The binder covered a surface of β-strands and adjoining loops on a nucleotidyltransferase from Microbacteriaceae, where tryptophans and small nonpolar side chains lay among arginines and acidic residues. All structures here were computer models, and every effect on binding was predicted by evaluating them, without measurement.

Target sequence: MSISYTAEAVTLWVDDDVPSRMVWNGRRWRVSDMPTPLEDLAWSRVTHPPMIRGWRFQATNELGVSFVFDVIWSVSDREWSLVRVYD

Starting minibinder, 91 residues: MKRKPTFEELKALQQEAKREALRERGIPEEEVELESLEEEEYDPEQYDAYGELAYSAAAAGYLVRKDGTILPERPFNRAFLRVLDRWLAAQ

In silico complex, binder last:
């Protein structure tokens, strides 16, 4: 098991409020499990915190390769950011 | 609360963003296609449920060369946000 940390931007499609597909690293990925929200308790300690929207999911690319991804919405950059990849 | 674009307005904004991103990188428009969501996938109310977060996800698109190569995502995303912000300010 390998864990890589990154701050790369990704393009994420959300269908019925749940991630369904992603574009990352020059490839198309389809979500292949039930995504789970990332837990982040740090934001709850401030009156007006940036809301961190994060998901963990398995996705499979067009070549049949699967990884688990942690993605977080970056409020300051207004984009989805891939923060961890588990291969 | 700001007005949400219709699907047709969204597509026009994405095409303008494509033109800006490609111009900034010196890439001819005819070599690149925009791939995005279909009309039935667009839900402007998703934007309200997640604020700007859901809207950005619902408006996601990416640029693809004719040979199938996906261009880096961030230049298009940045251009789209600028185009969207200008459109919203004009409403």
């Amino acid at each position: 098991m390998s864990i890589s940390y990154t701050a790369e931007a990704v393009t994420l499609w959300v269908d019925d409020d749940v991630p369904s597909r992603m574009v990352w690293n020059g490839r198309r990925w389809r979500v292949s499990d039930m995504p789970t929200p990332l837990e982040d308790l740090a934001w709850s300690r401030v009156t007006h915190p940036p809301m961190i929207r994060g998901w963990r999911f398995q996705a499979t690319n067009e070549l049949g390769v699967s990884f688990v991804f942690d993605v977080i919405w970056s409020v300051s950059d207004r984009e989805w950011s891939l923060v961890r990849v588990y291969d | 609360m700001k007005r949400k674009p219709t699907f047709e307005e969204l597509k026009a904004l994405q095409q303008e963003a494509k033109r800006e991103a490609l111009r900034e990188r010196g890439i001819p428009e005819e070599e690149v296609e925009l791939e995005s969501l279909e009309e039935e996938e667009y839900d402007p109310e998703q934007y309200d449920a997640y604020g700007e977060l859901a809207y950005s996800a619902a408006a996601a698109g990416y640029l693809v060369r004719k040979d199938g190569t996906i261009l880096p995502e961030r230049p298009f995303n940045r251009a789209f946000l600028r185009v969207l912000d200008r459109w919203l300010a004009a409403q």

Each variant was made from the running best, initially this starting design, and compared with it. Changes always refer to the binder.

S36Y with E73Y ranked lower. Loop residue S36 had grazed target W13 and R21, whereas tyrosine found no lasting partner. In helix 4, position 73 traded its contact with target V23 for A9, V10 and T11, so touching more residues there did not ensure a better design.

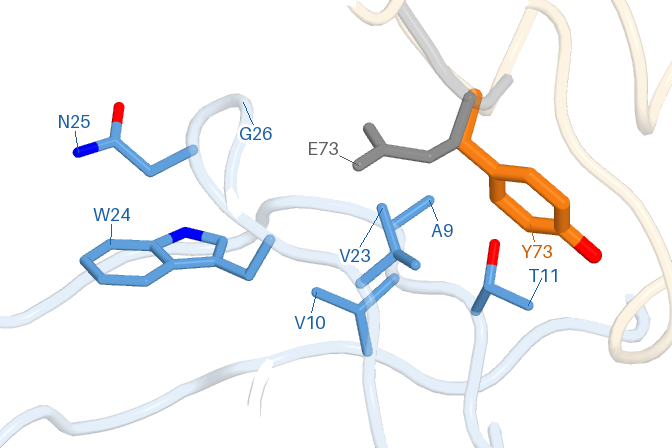
E73Y beside target A9 to T11 and V23 to G26, with the old side chain gray, the new one orange and the target residues blue. Each close-up shows one of several predicted models, with close polar atoms joined by dashes; only those that persist from model to model count as bonds in the text.

L37V with G61Q was disfavored by the calculation. Valine sat more closely against target W13 and R21 and made a backbone hydrogen bond to R21, while Q61 only brushed target T11. Binder Y55 reached target W73, but binder E41 and E52 lost their salt bridges and L53 left target W80, losses that may have outweighed the gains.

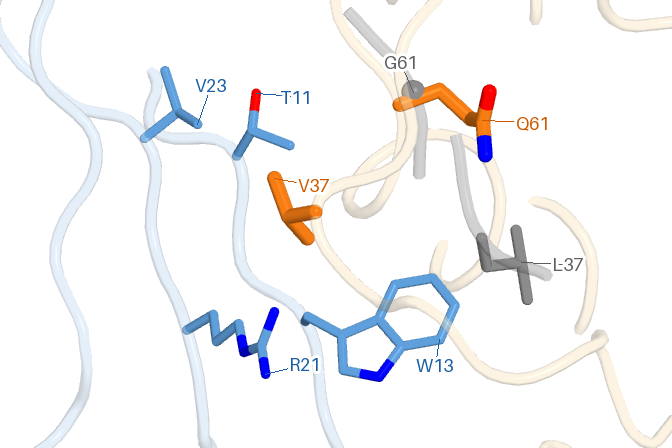
L37V and G61Q near target T11, W13, R21 and V23, with the old binder laid onto the new pose.

Q46F with R74K gave a poorer predicted binder. Phenylalanine lay against target V14 and D17 but could not replace glutamine's hydrogen bond to the V14 backbone. Lysine preserved the salt bridge to target E79 without arginine's contact with target A9. Helix 3 of the binder also lost contacts with target W73 and W80.

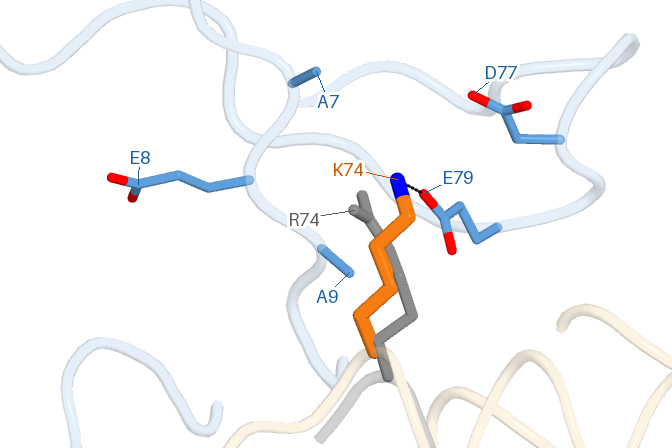
R74K among target A7, E8, A9, D77 and E79.

L53V with I70P ranked far lower, and the binder shifted. In helix 3, the shorter valine gave up target W80 and only skimmed W73. Loop residue I70 had spanned target V23, G26, R27 and R28, but proline reached only V23 and G26. Both changes plausibly left less nonpolar surface buried.

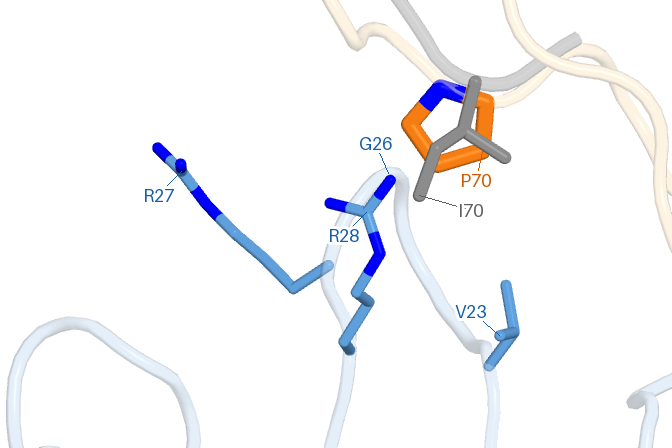
I70P beside target V23, G26, R27 and R28.

E35D with L53F was strongly disfavored by the calculation. E35, in the binder's first strand, had formed a salt bridge with target R28, and L53 had rested on target W80. Aspartate has less reach and phenylalanine more bulk, but the variant could not be placed reliably, so the cause remained open.

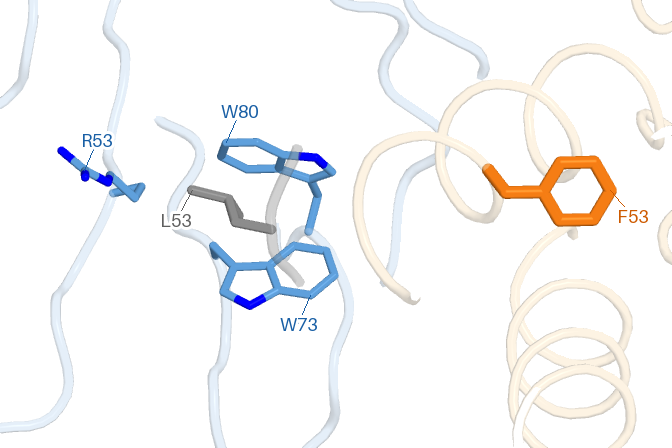
L53F near target R53, W73 and W80, with the variant laid onto the earlier pose.

Y50E with I70T was predicted to destabilize the complex greatly. The loop tyrosine had lain against target D17 and R53, and glutamate held neither. Threonine, like proline before it, lost target R27 and R28, suggesting that position 70 needed a larger hydrophobic side chain. Binder E35 and E52 lost their salt bridges, although binder R78 gained one with target D77.

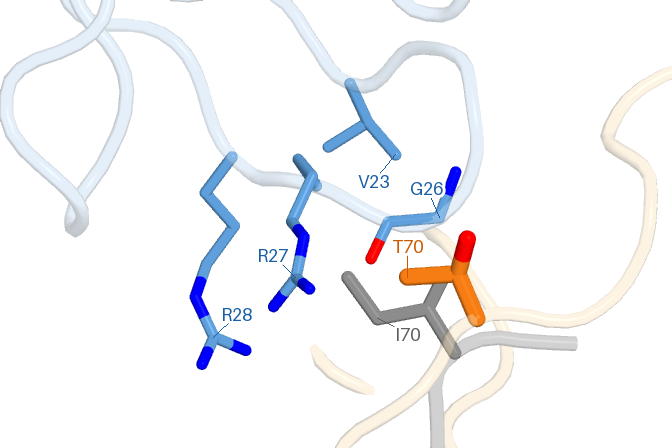
I70T beside target V23, G26, R27 and R28.

N77A with R78M gave a much poorer predicted binder. In helix 4, N77 had only grazed target T11, but binder R78 had paired with target E79 and hydrogen-bonded to the backbone of target D77. Methionine cannot supply that charge or hydrogen bond donor, a possible explanation, though the variant had no dependable placement to check.

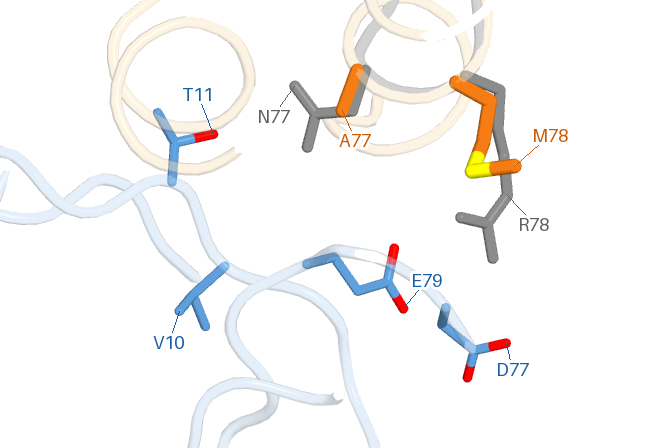
N77A and R78M near target V10, T11, D77 and E79, with the variant laid onto the earlier pose.

Y62E with R78I ranked far lower, and its position on the target was uncertain. Y62, in the second strand, had covered target W13, V23 and R28 while hydrogen-bonding to R28. Glutamate probably suited this partly nonpolar patch poorly, but the binder's arginine partner for target E79 disappeared at the same time.

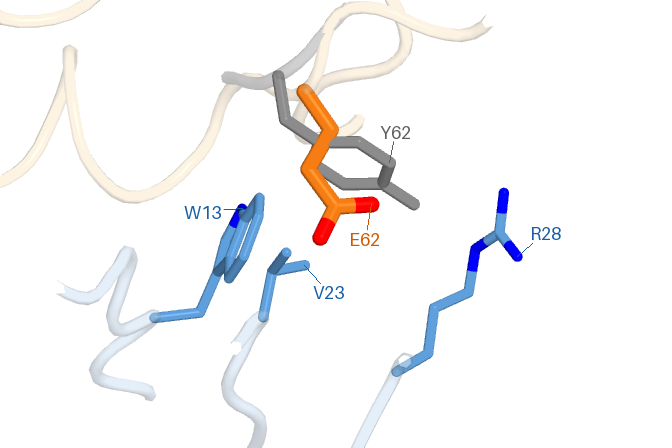
Y62E near target W13, V23 and R28, with the variant laid onto the earlier pose.

The calculation strongly disfavored E35R with Y50F and yielded no trustworthy arrangement of the complex. Reversing the charge that had faced target R28 could have turned attraction into repulsion. Removing the tyrosine hydroxyl near target D17 and R53 may also have mattered.

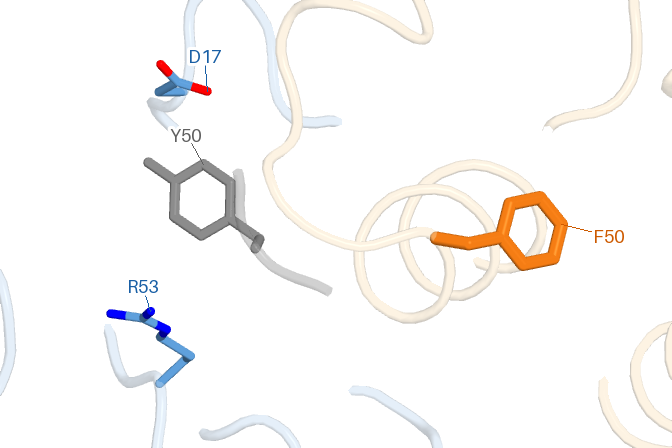
Y50F near target D17 and R53, with the variant laid onto the earlier pose.

E73P with L81F ranked higher and became the running best. Proline, which often suits the start of a helix, lay against target A9 and V10 instead of V23. Phenylalanine retained leucine's contact with target R78 and also reached W73. The binder shifted, its N77 gaining a hydrogen bond to the backbone of target R78 while its E52 lost the salt bridge to that residue. Better nonpolar fit along helix 4 was a plausible reason, though neither change was tested alone.

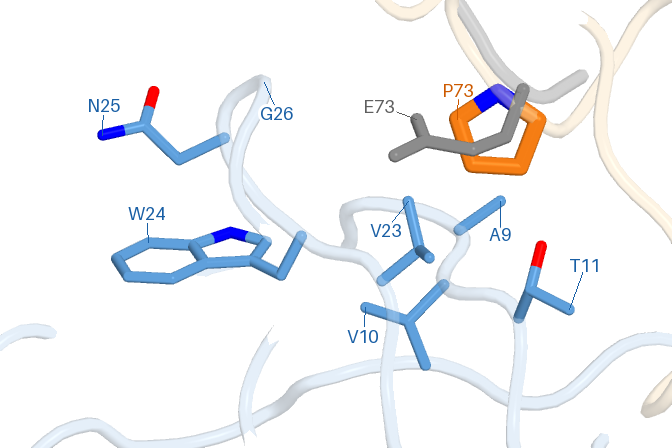
E73P beside target A9 to T11 and V23 to G26.

K18L with A54P ranked about the same and was not kept. These positions, in helices 1 and 3, had no persistent target contact before or after. Binder F81 lost target W73, which hinted that this contact was not decisive by itself.

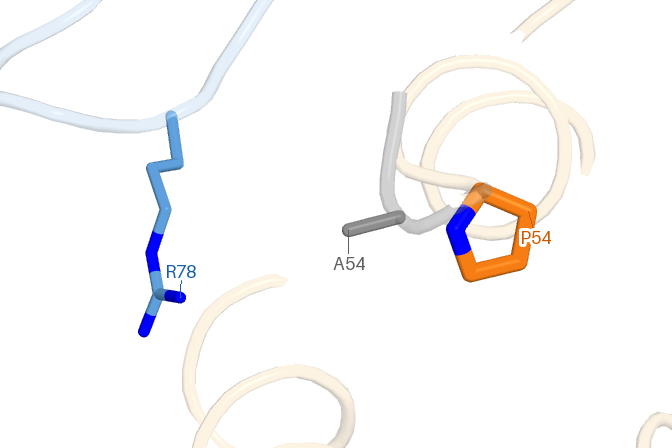
A54P shown with target R78.

L37P with E41D was predicted to stabilize the complex, and both loop changes were carried forward. Proline settled against target W13, which leucine had only brushed; its ring can stack on an aromatic face and stiffen a loop. Aspartate, however, gave up the salt bridge to target R21 and sat near the like charge of target D15. The contacts made proline the likelier contributor, but no variant separated the two.

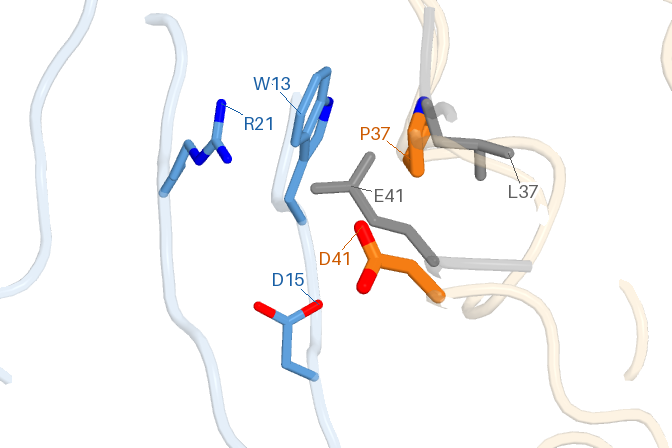
L37P and E41D beside target W13, D15 and R21.

A60Y with R74Y ranked far below the new running best. Y60 preserved alanine's contact and backbone hydrogen bond with target W13 and added target L12. Y74 still touched target E79 but lost the salt bridge, along with the contact to target A9 and a hydrogen bond to the backbone of target A7. Losing arginine's network seemed costly, although extra bulk at position 60 could have contributed.

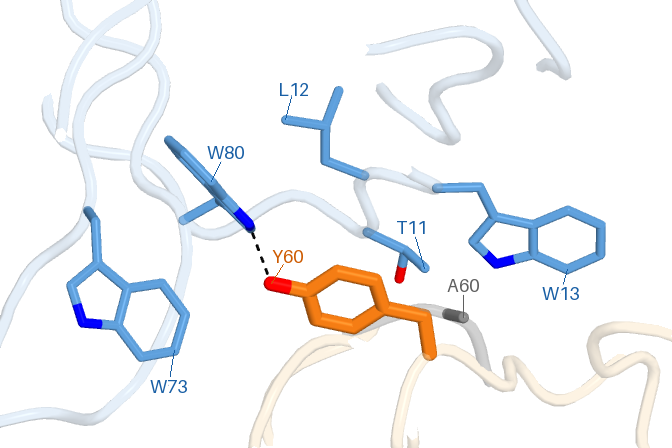
A60Y among target T11, L12, W13, W73 and W80.

E52I with A58G left predicted binding essentially unchanged, and the running best stayed. By then E52 only skimmed target W73 and V75, and isoleucine made no lasting contact. Position 58 had no steady partner in either form, so apparently little was at stake.

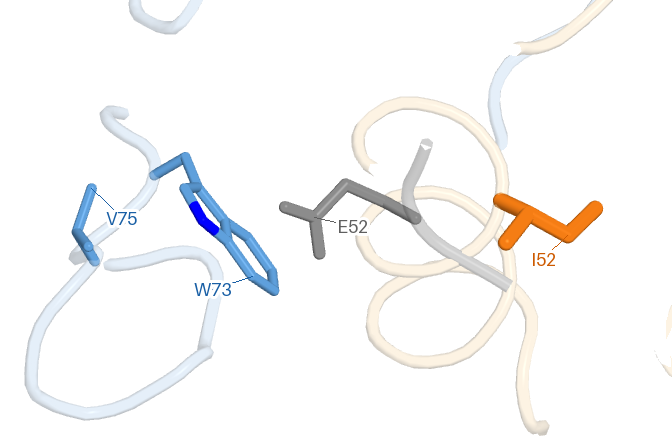
E52I near target W73 and V75.

A60I with Y62H was a much poorer predicted binder. Isoleucine lost alanine's hold on target W13, including the backbone hydrogen bond, perhaps because a branched side chain fitted badly. Histidine stayed against target W13 and V23 but lost R28. The disturbance extended to helix 4, where P73 left target A9 and F81 left target W73.

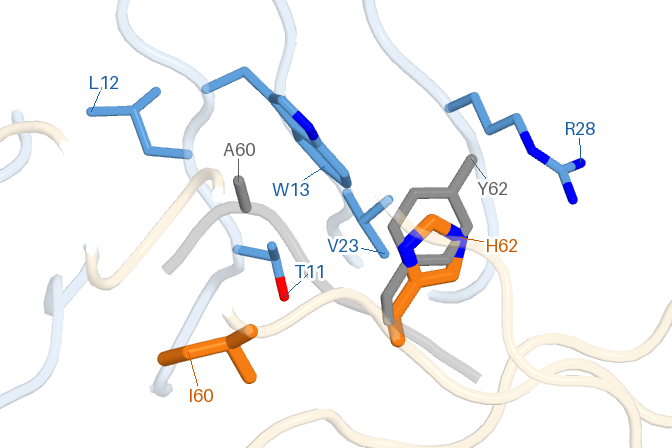
A60I and Y62H among target T11, L12, W13, V23 and R28.

Q46M with E52I was roughly neutral in the calculation and was not retained. Methionine gave up glutamine's contact with target D17, while isoleucine this time met target M51. The effects may have cancelled, or both may have been small.

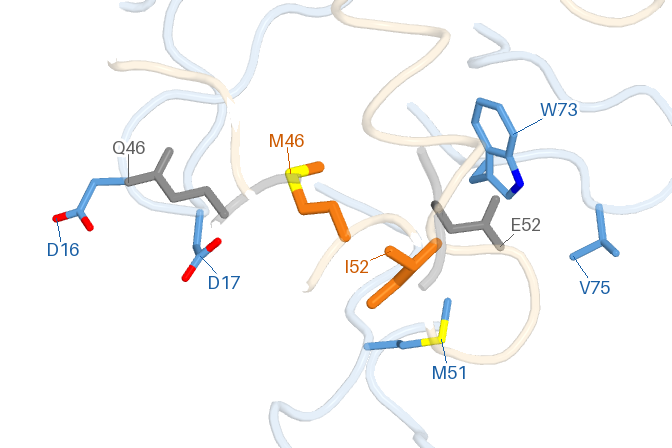
Q46M and E52I near target D16, D17, M51, W73 and V75.

The best design overall carried L37P, E41D, E73P and L81F. It ranked higher than the start, and its interface was modelled with confidence.

Final sequence: MKRKPTFEELKALQQEAKREALRERGIPEEEVELESPEEEDYDPEQYDAYGELAYSAAAAGYLVRKDGTILPPRPFNRAFFRVLDRWLAAQ

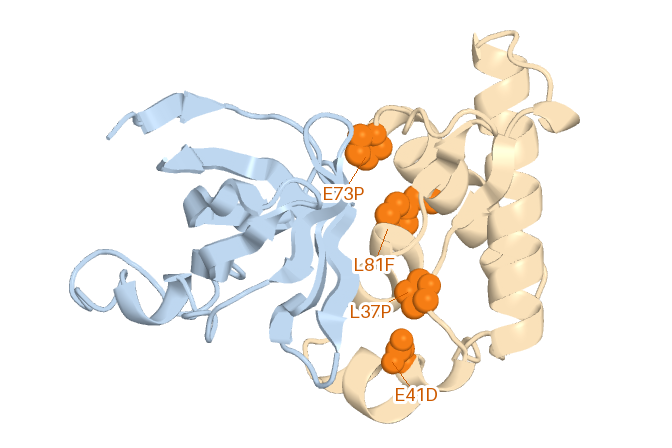
The final complex, with the target pale blue, the binder pale orange and the side chains that differ from the start as orange spheres.

Taken together, and with the caution that changes always came in pairs, the predictions favored surrounding target W13 with a compact proline at binder position 37, a small alanine at 60 and a tyrosine at 62 that also hydrogen-bonded to target R28. They favored isoleucine at 70 across target G26 to R28, tyrosine at 50 against target R53, proline at 73 against target A9 and V10, and an aromatic ring at 81 beside target W73 and R78.

Around these contacts, the preferred design matched charges: binder E35 with target R28, binder R74 and R78 with target E79, and binder D85 with target R78. Binder positions 18, 52, 54 and 58 tolerated the changes tried. The predictions argued against variants that shortened or reversed the acid at 35, replaced either arginine, the tyrosines at 50 and 62 or the leucine at 53, enlarged position 60, or shrank position 70.